# Shaping a nanobody interface on an Erysipelotrichales cysteine hydrolase

The starting design was a nanobody (VHH) that set all three CDRs against a surface made mostly of loops on a cysteine hydrolase from Erysipelotrichales. All structures and outcomes here reflect a computed view of the interface, not laboratory measurements.

Starting nanobody: QVQLVESGGGSVQAGGSLRLSCAASGYTFSIAFMGWFRQAPGKEREGVAALKFFGGKIYYADSVKGRFTVSLDNAKNTVYLQMNSLKPEDTALYYCAAVRRSITNWELAEKYDYWGQGTQVTVSA

Target: MKTNLNNMNQILFVVDMVNGFCKEGAMADQSIMHIVKPIQELCEKIKPENRYFIADTHGVNDIEFTAFPQHCVKGEVESEVIDELKPYIQTPIIEKNSTNAFHAMKDHPALKDSEIDAYIITGCCSDICVLQFALTLKTYLNAQNIDKKVIVPKNAIETYNAPGHDAKQMNEVSYNLMKAAGIIVVDELN

Co-folded model of the target and the binder:
């Protein structure tokens, strides 16, 4: 299903499109790169001041590494947004050291702007950082009785393949969980 | 904080097969690479095969390609090395290794932080 962006004031979140997930490193899966083109097209339709890039950024001894390989260490190439998306960065990058960006931005002005009708969430990984942020943002809006939409375009999110983790299957699980939470999950946005 | 235990070593005649196991425990979700290394008497430890977990890429030394296969039982946190068409030159002490960070040289032993005790493989002519 295609949804028209021209009828809403939107914020675009681009989650974890960093070298450490897309190109090189312990947690990289280059198959994720297919979502770059859809994300670029969305960036071109959203006001530069309404585009926010979120980057996984860790210290070398972060506790999260008990559950994930060391990745995206601050100041190293893995933590940088991929070159293909750097031209679209016009706001300060939101750095996070956990899989849920909401913890890094719960007081961020983007979440408090009364002029915003919808939040669009893109990036990786569908079943981890994207899912956690989307669900938490949606439930935050519910708890505040704020009538704004959370929208996830399937063609602009992706996850990795690994033993015991099938990307296609995990994408489908993520779509279903987000739909069940009242998130608008569409094939693409125009 | 990762422990590795190898098993499955033994003696076999040339042309035979063995399957090595490497059971991991501890911070197993944080493992990035698991590799198999071997060391023959008087030689340096050399990379045999490795598995990169994210993306699922498997690497093999040229000397074992087509004969050795890496697989994983994720439920048991166990990586296997299936060794077919064994040759006397495959005789070595075989080690399992792991690392919890990015590496670019899967075959270099110094890149791995966690090691098992080794299991002996002997291939007789």
């Amino acid at each position: 299903m295609k949804t028209n962006l021209n009828n809403m004031n939107q914020i675009l979140f681009v989650v974890d499109m960093v070298n450490g997930f897309c190109k090189e490193g312990a947690m990289a899966d280059q198959s994720i790169m297919h979502i770059v083109k859809p994300i670029q097209e969305l960036c071109e339709k959203i006001k530069p001041e309404n585009r926010y890039f979120i980057a996984d950024t860790h210290g070398v001894n972060d506790i999260e590494f008990t559950a994930f390989p060391q990745h995206c260490v601050k100041g190293e190439v893995e933590s940088e947004v991929i070159d293909e998306l750097k031209p679209y960065i016009q706001t300060p990058i939101i750095e996070k050291n956990s899989t849920n960006a909401f913890h890094a931005m719960k007081d961020h002005p983007a979440l408090k702007d009364s002029e915003i009708d919808a939040y669009i969430i893109t990036g990786c990984c569908s079943d981890i950082c994207v899912l956690q942020f989307a669900l938490t943002l949606k439930t935050y809006l519910n708890a505040q009785n704020i009538d704004k939409k959370v929208i996830v375009p399937k063609n602009a999110i992706e996850t990795y393949n690994a033993p015991g983790h099938d990307a296609k299957q995990m994408n489908e699980v993520s779509y279903n969980l987000m739909k069940a939470a009242g998130i608008i999950v569409v094939d693409e946005l125009n | 904080q990762v422990q590795l235990v190898e098993s499955g070593g033994g003696s076999v005649q040339a042309g035979g097969s063995l399957r090595l196991s490497c059971a991991a425990s501890g911070y197993t979700f944080s493992i990035a690479f698991m590799g198999w290394f071997r060391q023959a008497p008087g030689k340096e430890r050399e990379g045999v095969a490795a598995l990169k977990f994210f993306g699922g890429k498997i690497y093999y030394a040229d000397s074992v390609k087509g004969r050795f296969t890496v697989s994983l039982d994720n439920a048991k946190n166990t990586v296997y090395l299936q060794m077919n068409s064994l040759k006397p030159e495959d005789t070595a002490l075989y080690y399992c290794a792991a690392v919890r960070r990015s590496i670019t040289n899967w075959e270099l032993a110094e890149k791995y932080d966690y090691w098992g005790q080794g299991t002996q493989v002997t291939v007789s002519a």

Numbering is sequential along each chain and follows no antibody scheme. In CDR1, Tyr27, Phe29 and Ser30 lay against the target's Thr66, Ala67 and Phe68. In CDR2, Lys52 hydrogen-bonded to the backbone of target Gly25, Ala26 and Ala28, Phe54 sat among target Ala26, Met27, Pro69 and Tyr160, and Gly55 paired with the backbone of target Asn161. In CDR3, Arg100 bonded to the backbone of target Phe65 and Gln70, while Ser102 rested on target Gly25 and Ala26.

## CDR2 and CDR3 around target Ala26

The first variant combined F54Y and S102Y, and its predicted affinity was higher. Binder Tyr54 kept the phenylalanine's contacts with target Ala26, Met27, Pro69 and Tyr160. Binder Tyr102 gave up the serine's hydrogen bonds to target Glu78 and the Ala26 backbone, but bonded to Glu24 and lay along Glu24, Gly25 and Ala26. Although the contacts changed more in CDR3, neither replacement could be credited alone. This variant became the working design.

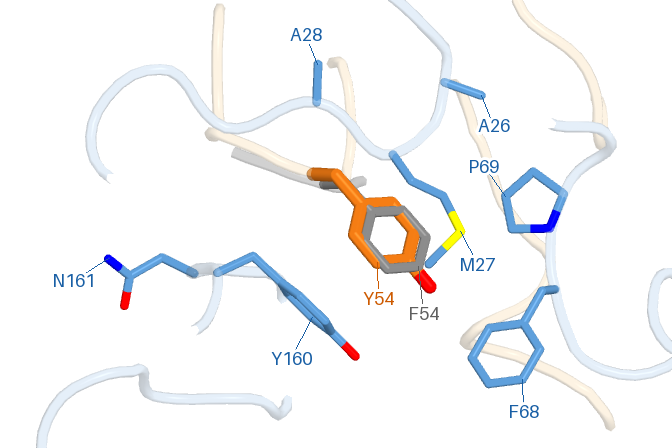
F54Y, with the old side chain in gray, the new one in orange, and target residues including Ala26, Met27, Pro69 and Tyr160 in blue. Throughout, dashed lines are the polar contacts of just the one model drawn; only those that persist from model to model count as bonds in the text.

Y102H was predicted to be harmless. Like tyrosine, histidine hydrogen-bonded to target Glu24 and covered the stretch from Glu24 to Ala26, suggesting that either polar ring suited this loop. With no gain, the working design kept Tyr102.

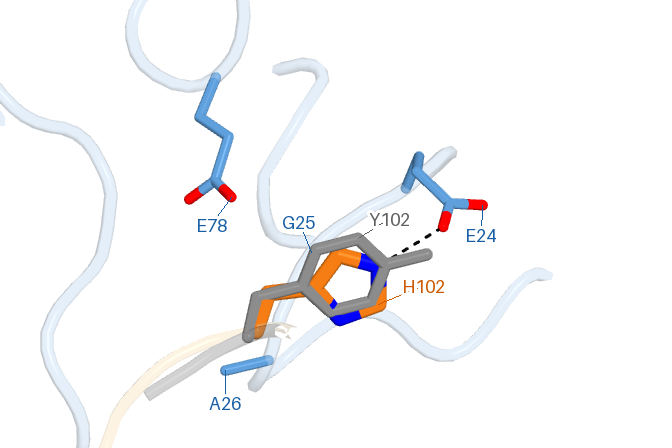
Y102H beside target Glu24, Gly25, Ala26 and Glu78.

The predicted effect of Y54T was negative. Threonine found a hydrogen bond to the target's Ala26 backbone and touched Met27, Ala28 and Tyr160, but lost the ring's packing against Ala26 and Pro69. The new bond probably could not make up for a broad aromatic face in this largely nonpolar site, and binder Tyr54 stayed.

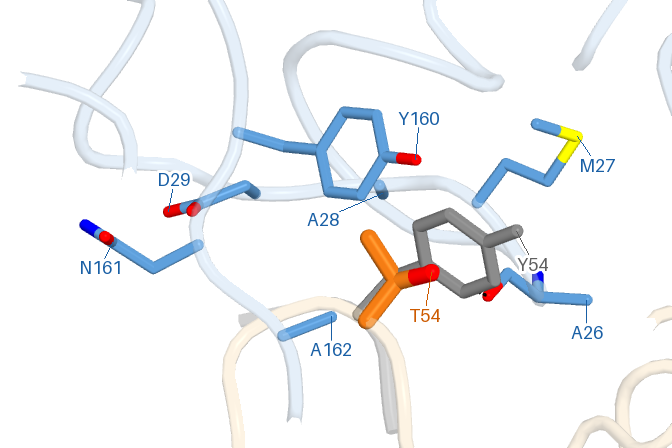
Y54T among target Ala26, Met27, Ala28 and Tyr160.

## CDR1 near target Ala67 and CDR2 near target Asn161

F29S was predicted to be advantageous and was carried forward. In the working design, binder Phe29 had come to lie against target Gly164 and His165. Serine instead sat against target Ala67 and hydrogen-bonded to its backbone, while binder Leu51 and Phe53 gained contacts with target Pro163 and Ala162, respectively. A small polar residue may have let both loops settle more closely.

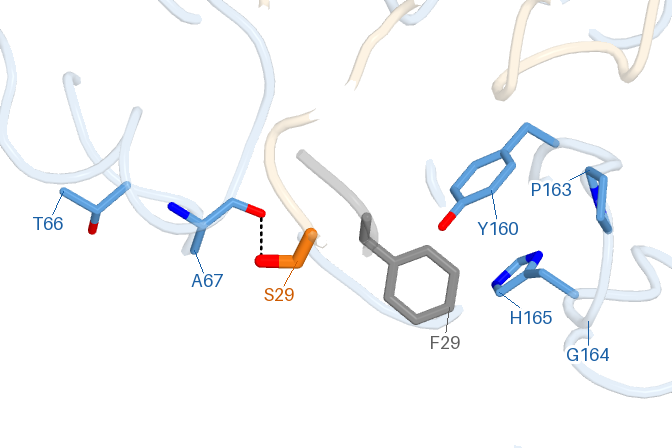
F29S with target Thr66, Ala67, Gly164 and His165.

With G55L, predicted affinity was much lower. The backbone hydrogen bond to target Asn161 disappeared, and leucine leaned on target Asp29 instead. Binder Lys52 lost its bond to target Ala28, and the newly gained contacts of binder Leu51 and Phe53 went too. The bulky side chain seems to have displaced CDR2, and glycine was retained.

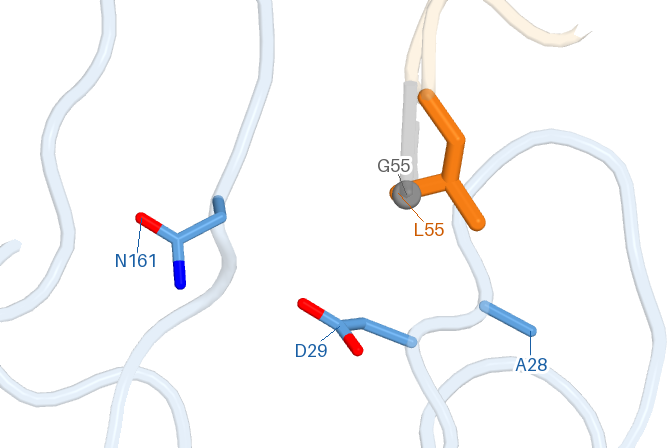
G55L near target Ala28, Asp29 and Asn161.

S29I was inferior to the working design by the score and was dropped. Isoleucine touched target Ala67 and Phe68 but lacked the serine's hydrogen bond. Binder Tyr27 also came off target Thr66, and CDR2 lost packing on target Ala162 and Pro163. Like the original phenylalanine, a larger nonpolar residue appeared to fit poorly here.

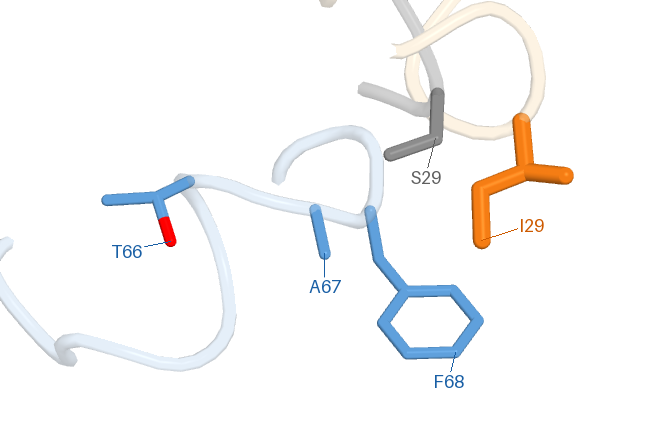
S29I alongside target Thr66, Ala67 and Phe68.

Together, S29N and G55S were predicted to be tolerated, leaving the working design unchanged. Binder Asn29 touched target Ala67 without bonding to its backbone, and binder Ser55 only grazed target Asn161 to Pro163, losing the glycine's backbone bond. Unless the replacements offset each other, neither bond was essential, which pointed to bulk or nonpolar character as the trouble with isoleucine and leucine.

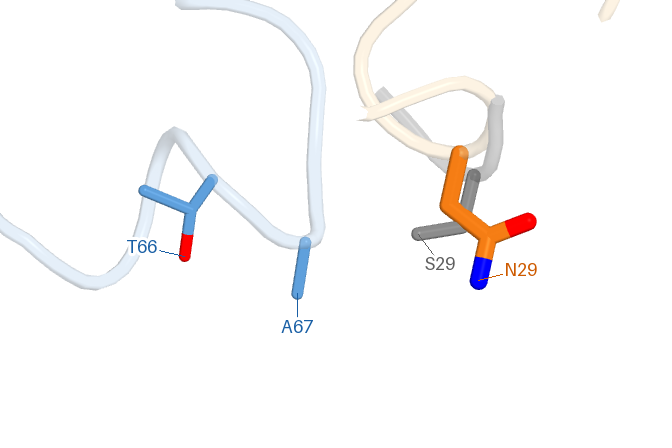
S29N next to target Thr66 and Ala67.

For Y27R, the predicted effect was neutral. Arginine rested on target Thr66 as tyrosine had, and binder Ser30 picked up a contact with target Ala67. A long side chain could apparently stand in for the ring, but Tyr27 remained in the working design.

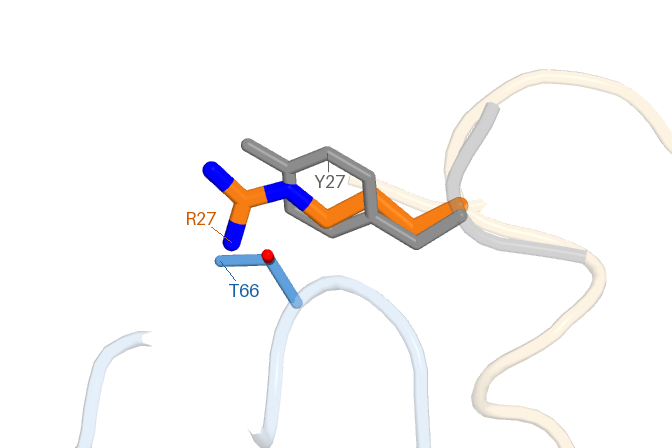
Y27R beside target Thr66.

The pair S30G and I31P was predicted to be harmful and was not kept. Glycine lost the serine's contact with target Phe68, while proline, like isoleucine before it, hardly reached target Pro69. Binder Ser29 shifted from target Ala67 to Phe68, and binder Tyr27 left target Thr66. Glycine loosens a backbone and proline restricts it, so either could have reshaped CDR1.

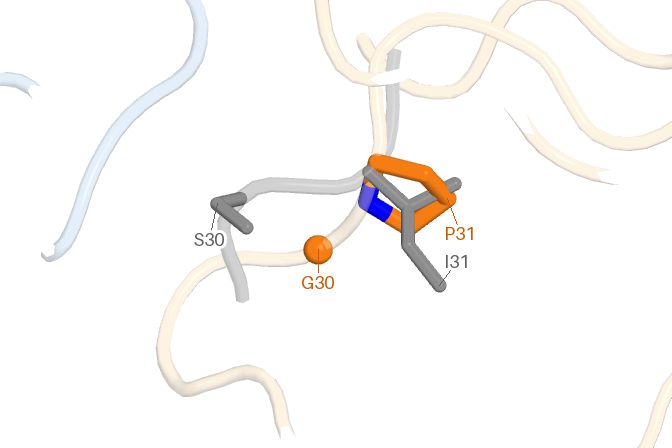
S30G and I31P, with the old binder laid onto the new pose and no target residue close enough to draw.

S30L lowered predicted affinity. Leucine spread across target Thr66, Ala67 and Phe68, where serine had met only Phe68. However, binder Tyr27 and Ser29 lost their own packing on target Thr66 and Ala67, so leucine may simply have crowded out its neighbours. Serine stayed.

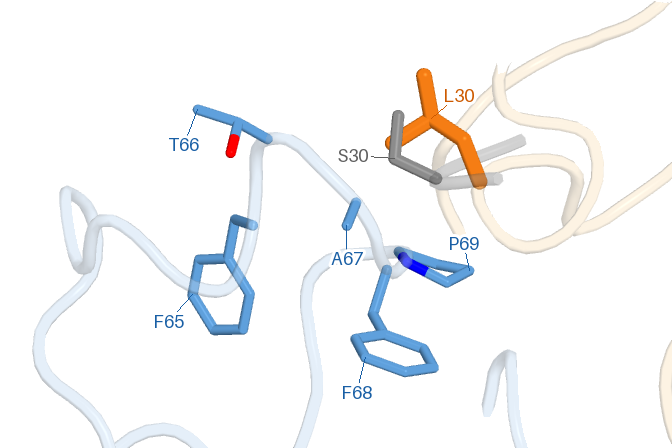
S30L against the target stretch from Phe65 to Pro69.

## The target's Pro163 loop and the surrounding contacts

F53W was predicted to be helpful and joined the working design. Tryptophan kept the contact with target Pro163 but not the one with Ala162, so its own contacts did not explain the gain. Elsewhere, backbone hydrogen bonds formed between binder Ser30 and target Ala67, and between framework Asp73 and target Gly164. Binder Ser29 moved from target Ala67 to Phe68, and binder Arg100 lost its bond to target Gln70. The larger ring may have nudged the nanobody into a more favorable position.

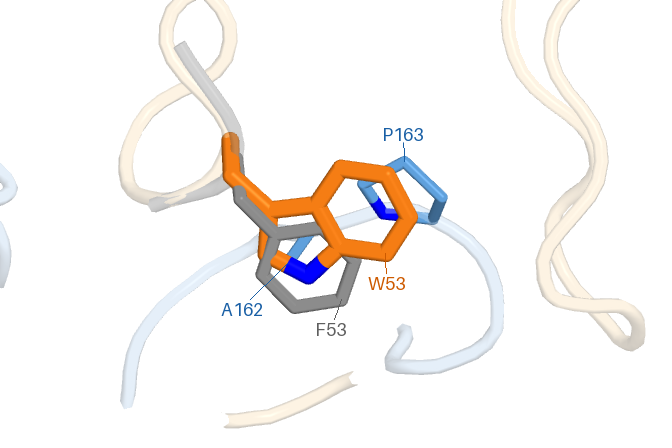
F53W by target Ala162 and Pro163.

Combining W53M with Y102L was predicted to be severely damaging. Binder Met53 still touched target Pro163, but the backbone bond between binder Ser30 and target Ala67 was gone. Binder Leu102 stayed on target Gly25 and Ala26 while losing both packing and hydrogen bonding with Glu24, and binder Tyr54 slipped off target Ala26. Removing either ring could have been responsible, and both were retained.

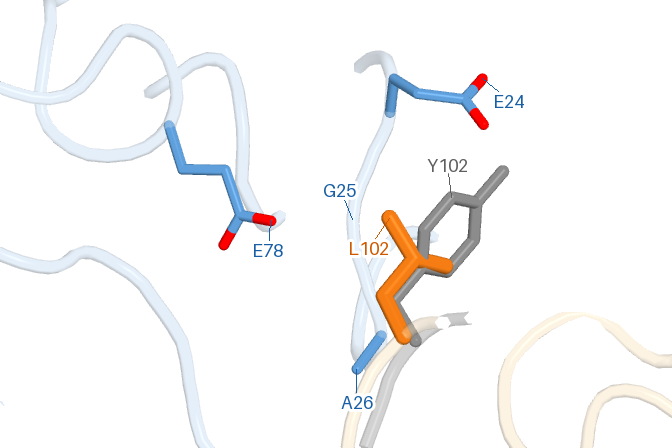
Y102L with target Glu24, Gly25, Ala26 and Glu78.

The variant carrying Y27F and L51E was inferior by the score and was set aside. Binder Phe27 preserved the contact with target Thr66, whereas binder Glu51 scarcely met target Pro163, on which leucine had rested. Placing a charge beside that nonpolar ring was the likelier cause, though it was not tested alone.

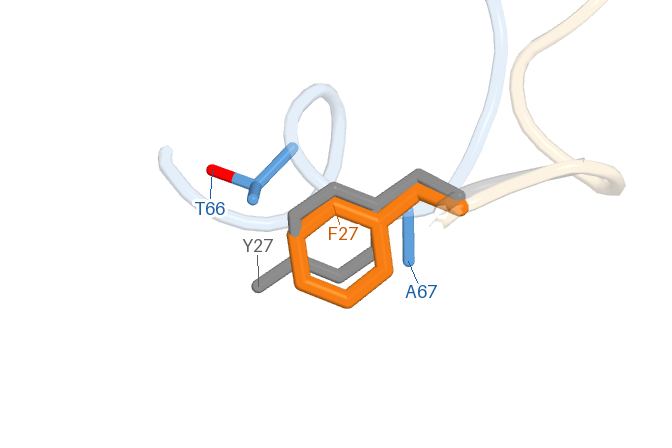
Y27F near target Thr66 and Ala67.

Y54I with G56N had a negative predicted effect, and neither was adopted. Isoleucine held on to target Met27 and Tyr160 but lost Ala26 and Pro69. Asparagine settled against target Asn161, which glycine had only brushed. The lost packing echoed Y54T and again suggested a need for the ring, although the asparagine may have contributed.

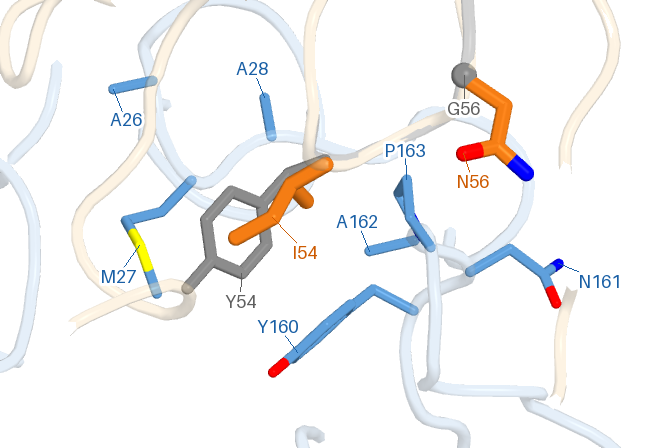
Y54I and G56N amid target Ala26, Met27, Tyr160 and Asn161.

G56Y was predicted to be harmful, so glycine stayed. Despite its size, tyrosine made only glancing contact with target Asn161 and Pro163, while framework Asp73 and Lys76 lost their backbone bonds to target Gly164. The added bulk seemingly disturbed the framework's approach and offered little in return.

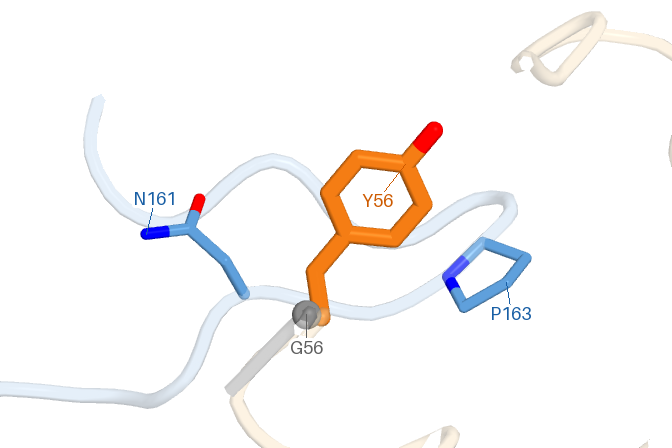
G56Y beside target Asn161 and Pro163.

## The whole interface

The best design carried F29S, F53W, F54Y and S102Y. Its predicted affinity was much higher than that of the start, and its interface was modelled with confidence.

Final nanobody: QVQLVESGGGSVQAGGSLRLSCAASGYTSSIAFMGWFRQAPGKEREGVAALKWYGGKIYYADSVKGRFTVSLDNAKNTVYLQMNSLKPEDTALYYCAAVRRYITNWELAEKYDYWGQGTQVTVSA

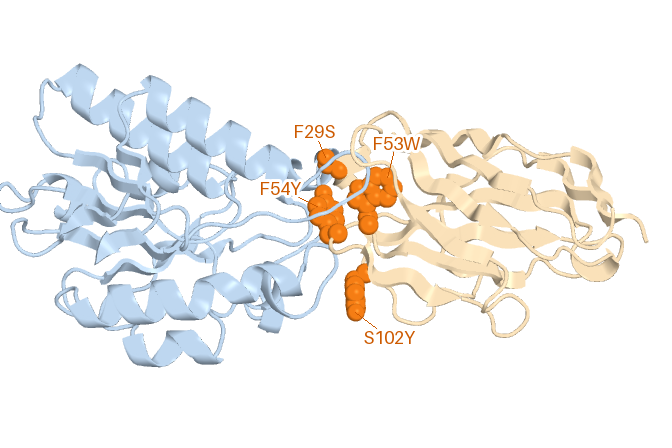
The final complex, with the target in pale blue, the binder in pale orange, and side chains that differ from the start as orange spheres.

The predictions favored an aromatic ring at binder position 54, spanning target Ala26, Met27, Pro69 and Tyr160, and a polar ring, tyrosine or histidine, at binder position 102 to reach target Glu24. Against target Pro163 they favored binder Trp53 and probably a nonpolar residue at 51. Binder Lys52 and Arg100, with framework Asp73 and Lys76, supplied hydrogen bonds to the target backbone, although none was varied.

Around these contacts, the predictions favored small binder residues: serine or perhaps asparagine at 29, serine at 30, glycine or perhaps serine at 55, and glycine at 56. Position 27 accepted arginine as well as tyrosine. The changes to avoid were bulky side chains at 29, 30, 55 and 56 and loss of the ring at 54. On the weaker evidence of paired replacements, the predictions also disfavored a charge at 51, glycine and proline at 30 and 31, and aliphatic side chains at 53 and 102.